# Designing a minibinder against cysteine dioxygenase type I

The target is cysteine dioxygenase type I, an enzyme that oxidises cysteine. The sequence used may be one domain of it.

Target sequence: MSIDLAATAPASAPAEDPRPPLSPNALRRIVRDLAERPERWLHRVRLSGEDRWYERLELAADYEVWLISWLPGQSTGFHDHGGSRGAFTVALGELEELALAGPEHGLTVRRLASGSERAFGPQYLHDVRNTSQGPAVTLHAYSPPLDEMSRYELRAAGLVQTATEGPEQW

The site combined a helical patch (P38, E39, L42, H43), a loop from V45 to E50, a second loop at L71 and P72, the Q133 to P135 loop, and two strand residues, L92 and V137. Much of it was greasy, with charge at E39, R46 and E50.

The binder was an 86-residue minibinder. Its loop around V50 to K58 faced the target's H43 to E50 stretch. Helix 3 (V59, V62, F63) covered L71 and its neighbours, and helix 4 (F73 to A84) ran from the L47/L92/V137 pocket to E39.

Starting design: MLEELIEKYRKALEEAAKDPEKNSDEIFELIEKAVREVEREIYERNGKKVRFPLLDSKVWEVFKDNPPALVEFVIDVLSRLAEAVR

Predicted starting complex, target first:
Amino acid sequence: MSIDLAATAPASAPAEDPRPPLSPNALRRIVRDLAERPERWLHRVRLSGEDRWYERLELAADYEVWLISWLPGQSTGFHDHGGSRGAFTVALGELEELALAGPEHGLTVRRLASGSERAFGPQYLHDVRNTSQGPAVTLHAYSPPLDEMSRYELRAAGLVQTATEGPEQW
Amino acid sequence: MLEELIEKYRKALEEAAKDPEKNSDEIFELIEKAVREVEREIYERNGKKVRFPLLDSKVWEVFKDNPPALVEFVIDVLSRLAEAVR
């Protein structure tokens, strides 16, 4: 029995020049293409009982890619993406997404079966949860790479911002 | 063949999972054996060292009341790894 810990990719290269961010559709293609090549990531997946497990697979000047696993009961909580656009795909298992499309729209609940893809703009708030009975694995892309993330709690009066985090907290 | 190896373990795991309270230790042992044999076969066929994530006691605690859900995931992952290295 052995554990092969994938080396944490150093986040040593911030963007060196201003590039326009990738569109949500471009990010969706990145995660779709990666999901179709499991030899590139599946061996790196870990399961963690304490919290979601996650690892950054790629960091480029204009985007990054993360690999995340989810045991039953694990969730992100409501959060934004600090102005970054994003996309993700459920490569294994299934998840549930709770999302707010904007202040004038209600809560949307989506069941995300294996193969499901989501792409979203810079203002998107959501909570992604594993409400199923088995593990799930997802691939996520963000552009620009995440620099900041605010956390929210859903209360009777609506979403209340409770924290703002940077990469040093991740 | 990797497919035949995985099918052998799928059948054994599904049978053991019919009584997960009695067969919990057997299920964990079968998962570890399946992972090790698949890793060895991939190394022997492709020269690649692949390490499937080991399941620790905290993961087992999550699934001790529903071992079949973990079994299904492990078999799915192993099958996908076999397809990917074909």

Both the structures and the binding calls below were computed by prediction; nothing was measured at the bench. Each mutant was compared with the template, meaning the best design up to that point.

## E32N/L54F/F73K

This mutant changed three binder residues. E32 in helix 2 and L54 in the loop had no steady contact with the target. F73 in helix 4 sat against the target's L47, L92, P135 and V137. Predicted binding was far weaker, and the template was kept. The model could not settle on a placement, so there were no new contacts to read. A charged lysine probably suits that greasy pocket poorly, but the three replacements were not separated.

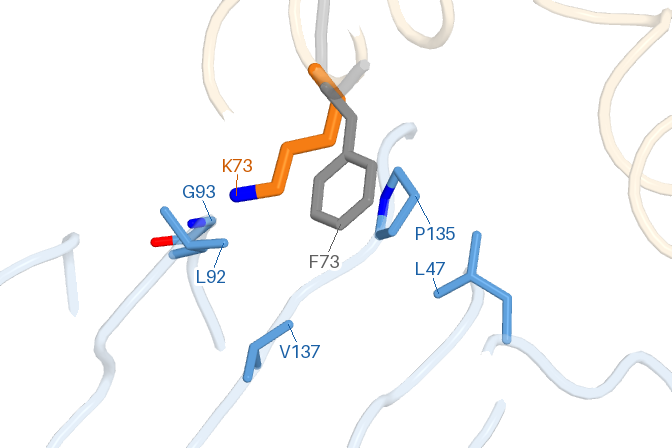
F73K on the binder, laid onto the earlier pose, with the target's L47, L92, G93, P135 and V137. In every panel, a dashed line is a polar contact in that particular model; the discussion ignores those that don't recur across predictions.

## R51K

R51, in the binder's loop, only grazed the target's H43 and R46. Its replacement by lysine left predicted binding about level, and the template stayed. The backbone of K51 now hydrogen-bonded to the target's R46. The swap kept the positive charge, which may be why so little changed.

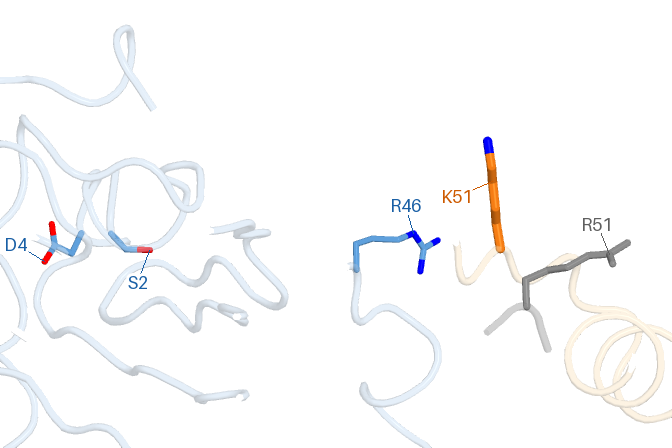
R51K on the binder, with the target's S2, D4 and R46.

## N46T/L54I/S57P

None of these three binder residues, N46 in helix 2 or L54 and S57 in the loop, held a steady contact with the target. The mutant was about as likely to bind as the template, by the model, and was not carried forward. The new side chains made no steady contacts either, which fits the flat result. Elsewhere, the side chain of the binder's R80 gained a hydrogen bond to the backbone of the target's A91.

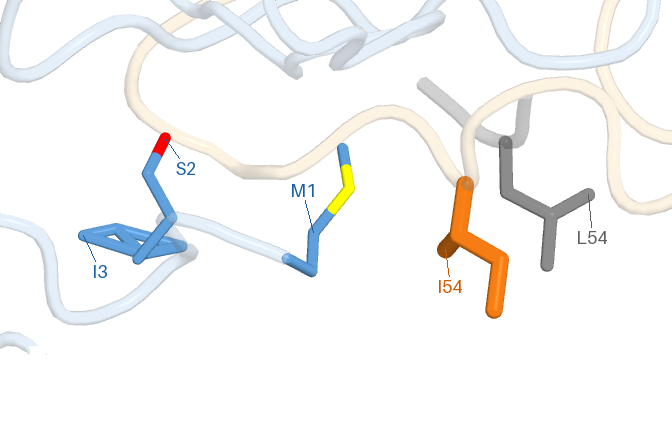
L54I on the binder, with the target's M1, S2 and I3.

## F63M

F63, in helix 3, lay against the target's L71, P72, G134 and P135. With methionine there, the mutant was more likely to bind, by the model, and it became the new template. M63 still met L71, P72 and P135 but no longer G134. Methionine kept the surface greasy, but the contacts, one fewer than before, do not explain the gain.

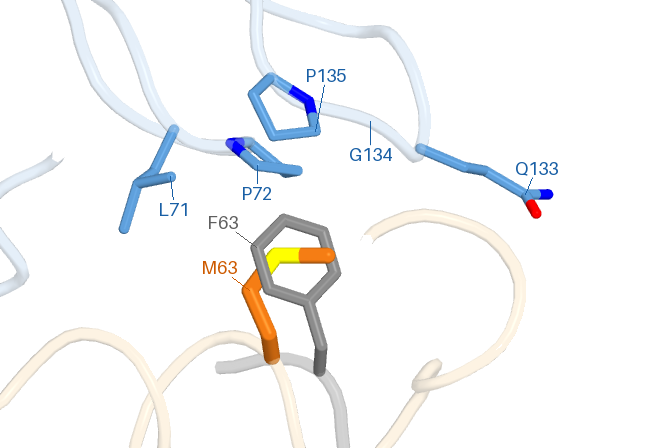
F63M on the binder, with the target's L71, P72, Q133, G134 and P135.

## R51N

In the new template, the binder's R51 sat near the target's R46, positive beside positive. Replacement with neutral asparagine gave no real change in predicted binding, and the template stood. N51 made only light contact with the target's H43 and R46. Removing the like charge apparently mattered little.

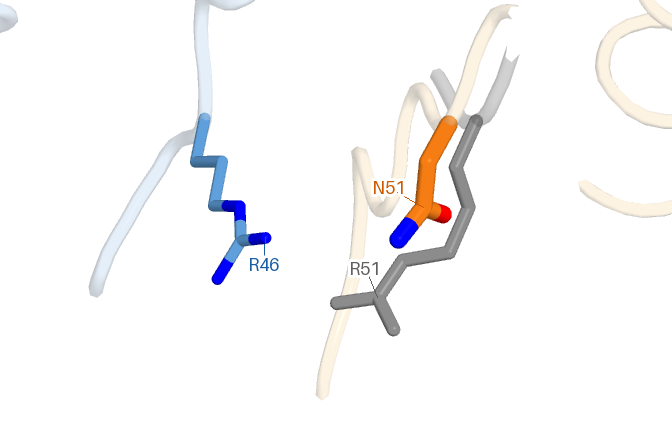
R51N on the binder, with the target's R46.

## L54I

The binder's L54 brushed the target's L47. As isoleucine, it left predicted binding much as it was, so leucine stayed. I54 touched the target's R46 and L47, again lightly, while the backbone of the binder's R51 picked up a hydrogen bond to R46. The two side chains are alike in size and greasiness, which probably accounts for the tie.

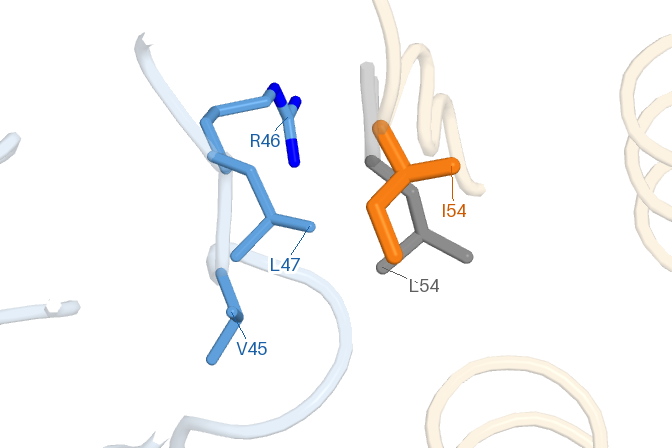
L54I on the binder, with the target's V45, R46 and L47.

## F73H

This mutant changed F73 alone, still set among the target's L47, L92, P135 and V137. Predicted binding was weaker, and phenylalanine was retained. H73 touched only P135, and the binder's M63 lost its contact with the target's L71. Histidine is aromatic too, but smaller and more polar, so it likely filled this greasy pocket less well.

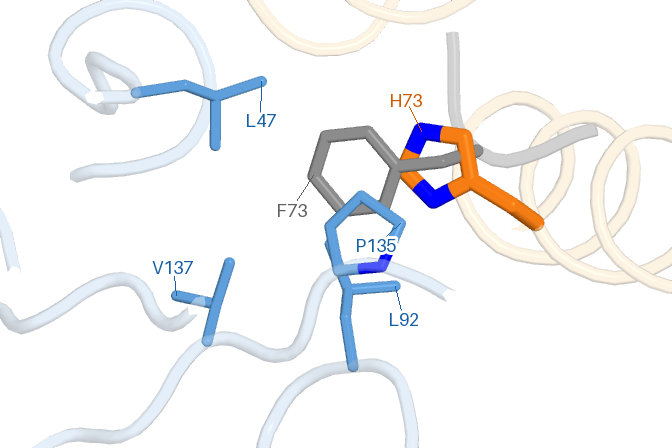
F73H on the binder, with the target's L47, L92, P135 and V137.

## V59M

V59, at the start of helix 3, rested on the target's L47, S48 and L71. Swapped for methionine, it made the mutant less likely to bind, by the model, and the template was unchanged. M59 kept L47 and L71 but gave up S48, while the binder's P53 gained V45. The longer side chain may fit less comfortably, though the contacts give only a thin explanation.

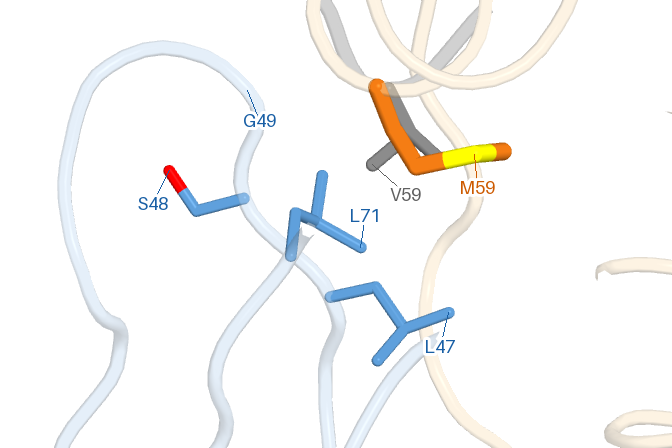
V59M on the binder, with the target's L47, S48, G49 and L71.

## D56E

D56, in the binder's loop, just reached the target's S48 and G49. Glutamate in its place gave stronger predicted binding, and E56 was carried forward. It formed a salt bridge with the target's R46, sat against R46, L47 and S48, and shared a backbone-to-backbone hydrogen bond with L47. Nearby, the binder's L54 met V45, and S57 hydrogen-bonded to E50 and, backbone to backbone, to G49. Glutamate has the same charge as aspartate on a longer side chain, which probably helped it reach R46.

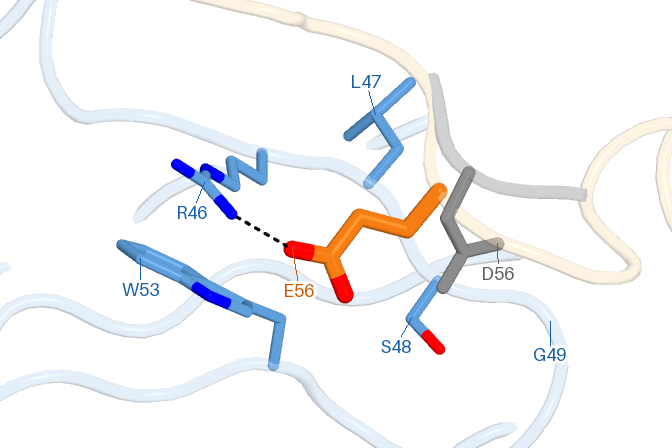
D56E on the binder, with the target's R46, L47, S48, G49 and W53.

## E56K/L81I/R86E

Here the binder's E56, with its salt bridge to the target's R46, became lysine. L81, in helix 4 against L42 and H43, became isoleucine. R86, paired backbone to backbone with the target's M1, became glutamate. Predicted binding was weaker, and the template held. The binder shifted on the target, K56 and E86 had no steady contacts, and I81 met P38, E39 and L42. The loop's hydrogen bonds from L54 and S57 were lost as well. Placing lysine near the target's R46 swaps attraction for repulsion, a likely factor, but the replacements were not tested apart.

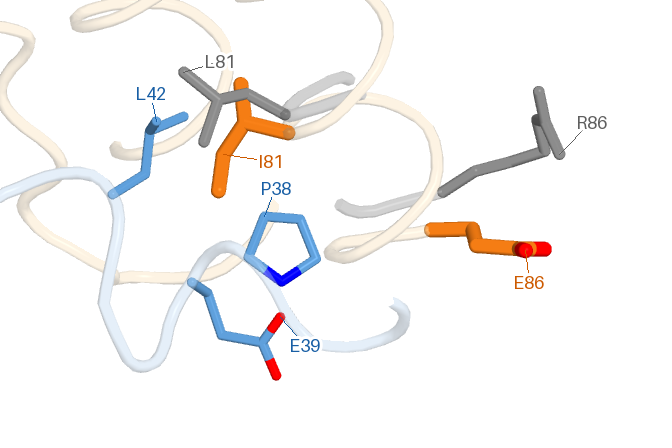
L81I and R86E on the binder, with the old binder laid onto the new pose and the target's P38, E39 and L42.

## L54F/E56D/A84E

Three binder residues changed again: L54, which met the target's V45 and hydrogen-bonded to L47 through its backbone; E56, with its R46 salt bridge; and A84, in helix 4 against I3. The mutant was less likely to bind, by the model, and the template remained. F54 only skimmed L47, D56 lost its steady contacts, and S57 lost its hydrogen bonds. E84 hydrogen-bonded to the backbone of the target's E39 but brought its negative charge close to that residue's own. The shorter D56 and the clash of charges at E84 are both plausible causes, and neither was isolated.

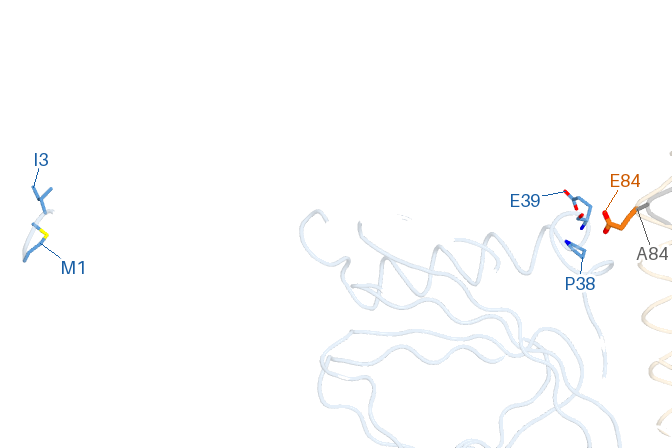
A84E on the binder, with the target's M1, I3, P38 and E39.

## L54I, revisited

With E56 in place, the binder's L54 touched the target's V45 and shared a backbone hydrogen bond with L47. Isoleucine here made no real difference to predicted binding, and the template kept its leucine. I54 retained the hydrogen bond but not the V45 contact. That contact seems to have counted for little.

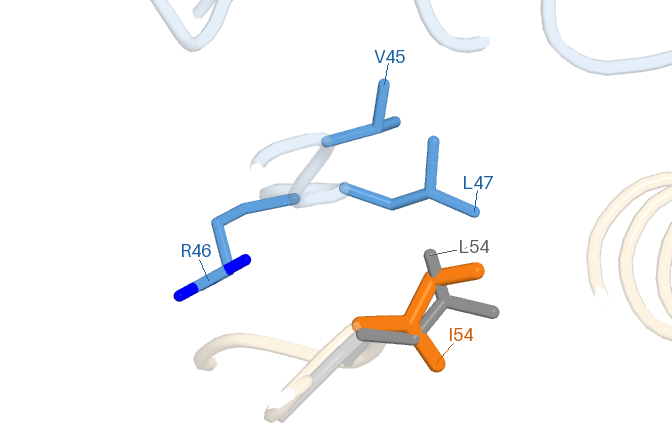
L54I on the binder, with the target's V45, R46 and L47.

## A84I

A84, near the end of helix 4, touched the target's I3. Its replacement by isoleucine alone gave far weaker predicted binding, and alanine stayed. I84 did reach the target's P38 and E39, but the whole binder shifted. E56 lost its packing against R46 and its backbone hydrogen bond with L47, and L54 lost its own bond to L47. The disturbed loop may have cost more than the larger side chain gained.

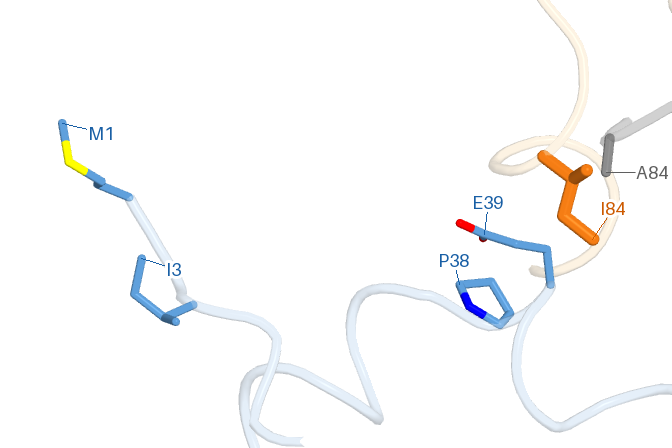
A84I on the binder, with the target's M1, I3, P38 and E39.

## Y43R/V50I/A84I

This mutant combined A84I with two other replacements on the binder: Y43R in helix 2, where tyrosine had no steady contact, and V50I in the loop, where valine met the target's L5. Predicted binding was stronger, and all three replacements entered the template. R43 still had no steady contact, I50 met H43, and I84 met P38, E39 and L42, while V59 lost L71. The bulkier greasy side chains at 50 and 84 may have helped. Since A84I had failed alone, its value seems to depend on its company, but which partner mattered is unknown.

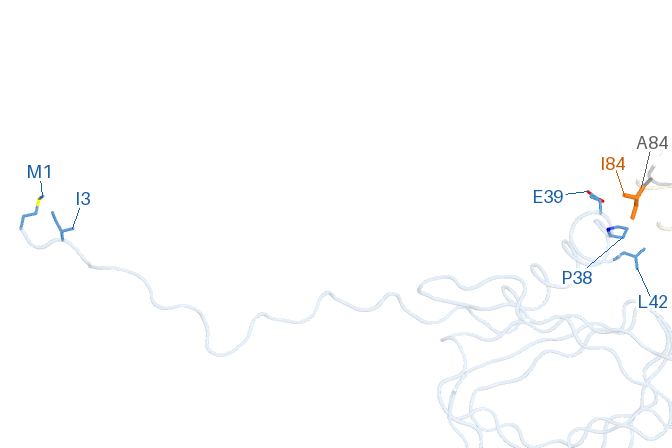
A84I on the binder, with the target's M1, I3, P38, E39 and L42.

## P53G

The binder's P53, in the loop, leaned on the target's R46. Glycine left predicted binding about the same, and proline was kept. G53 made a backbone hydrogen bond to R46 instead, while the binder's R51 came near R46 with its like charge. The new bond may have offset the lost side chain.

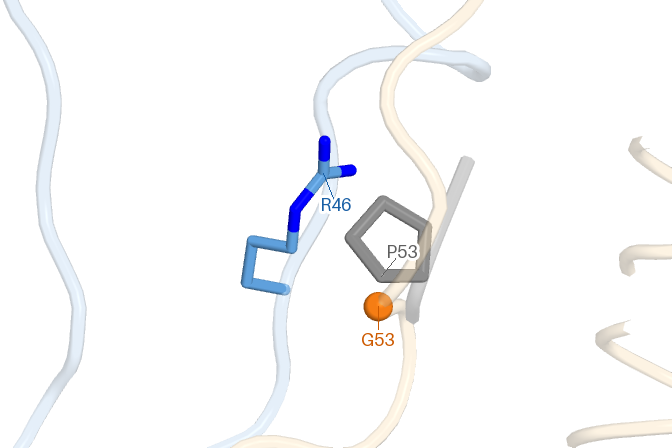
P53G on the binder, with the target's R46.

## L54F/K58R/I84F

The binder's L54 still had V45 and its backbone bond to L47, K58 sat against the target's G49 and E50, and I84 met P38, E39 and L42. Changing all three weakened predicted binding, and the template was retained. F54 kept the backbone bond but lost V45, while R58 and F84 touched the same target residues as before. Contacts slipped elsewhere: the binder's F52 left H43, E56 left L47 and R80 left L92. Bulk at 54 or 84 may have disturbed the fit, but the contacts do not say which.

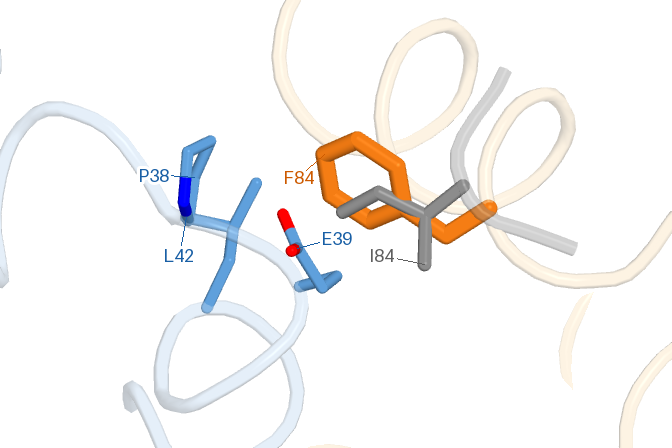
I84F on the binder, with the target's P38, E39 and L42.

## R51E/L54F/V62E

In this mutant, the binder's R51, still only grazing the target's H43 and R46, became glutamate. L54 became phenylalanine, and V62, in helix 3 against G49 and L71, became glutamate. The mutant was far less likely to bind, by the model, and the template stood. F54 now met L42, V45, R46 and L47, yet E62 kept only L71, and E56 lost its salt bridge with R46. A charge at 62 suits greasy L71 poorly, a likely contributor among three untested separately.

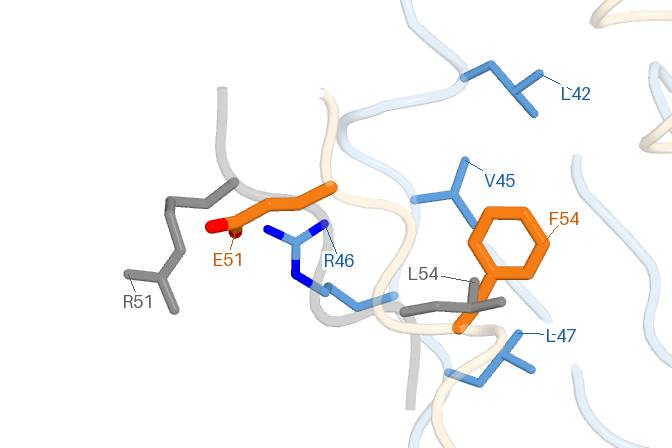
R51E and L54F on the binder, with the target's L42, V45, R46 and L47.

## R51E/M63E/L70D

The binder's R51 was as before, M63 met the target's P72 and P135, and L70, in helix 4, lightly touched L47 and P135. All three became acidic. Predicted binding was far weaker, the template was unchanged, and the model found no placement it could trust. Acidic groups at 63 and 70 probably sit badly against a greasy surface, though no single replacement can be blamed.

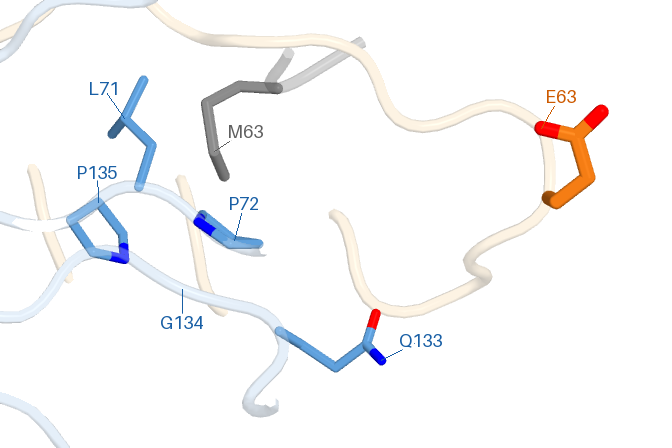
M63E on the binder, laid onto the earlier pose, with the target's L71, P72, Q133, G134 and P135.

## The final design

The best design carried F63M, D56E, Y43R, V50I and A84I. Its predicted binding was far stronger than the starting design's, with a confidently modelled interface.

Final design: MLEELIEKYRKALEEAAKDPEKNSDEIFELIEKAVREVEREIRERNGKKIRFPLLESKVWEVMKDNPPALVEFVIDVLSRLAEIVR

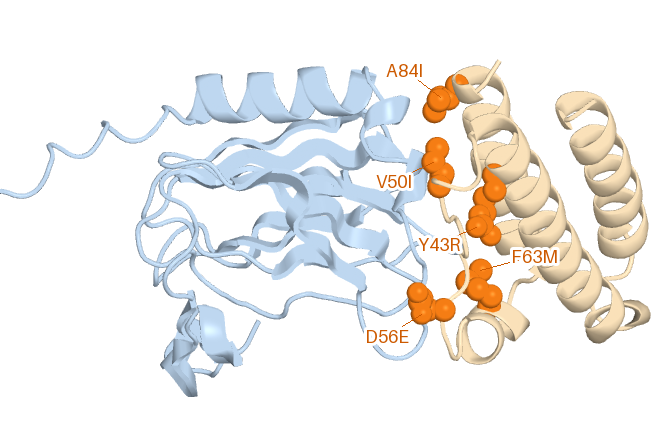
The whole final complex, with the target in pale blue, the binder in pale orange and the side chains that differ from the start as orange spheres.

## What this target wants from a binder

The predictions favor a greasy core with one well-placed acid. At 73, phenylalanine filled the pocket formed by the target's L47, L92, P135 and V137. Histidine alone weakened the prediction, and lysine failed in company. At 63, methionine was favored over phenylalanine, and at 59 valine over methionine. Valine at 62 also belongs to this greasy surface; the one acid tried there came in a failed combination.

At 56, the predictions favor glutamate, facing the target's R46. Aspartate was weaker when it was the starting residue, and both aspartate and lysine later appeared in weaker combinations.

At 84, isoleucine against P38, E39 and L42 was favored only alongside Y43R and V50I; alone it did badly. Glutamate and phenylalanine there came only in weaker combinations.

Some loop positions looked forgiving. At 54, leucine and isoleucine were equivalent, while phenylalanine appeared only in mutants that did worse, never alone. At 51, arginine, lysine and asparagine were level, but glutamate featured in two badly weakened combinations. Proline and glycine tied at 53. The predictions therefore advise against putting charge into the greasy core, or bulk where it might disturb the loop around E56.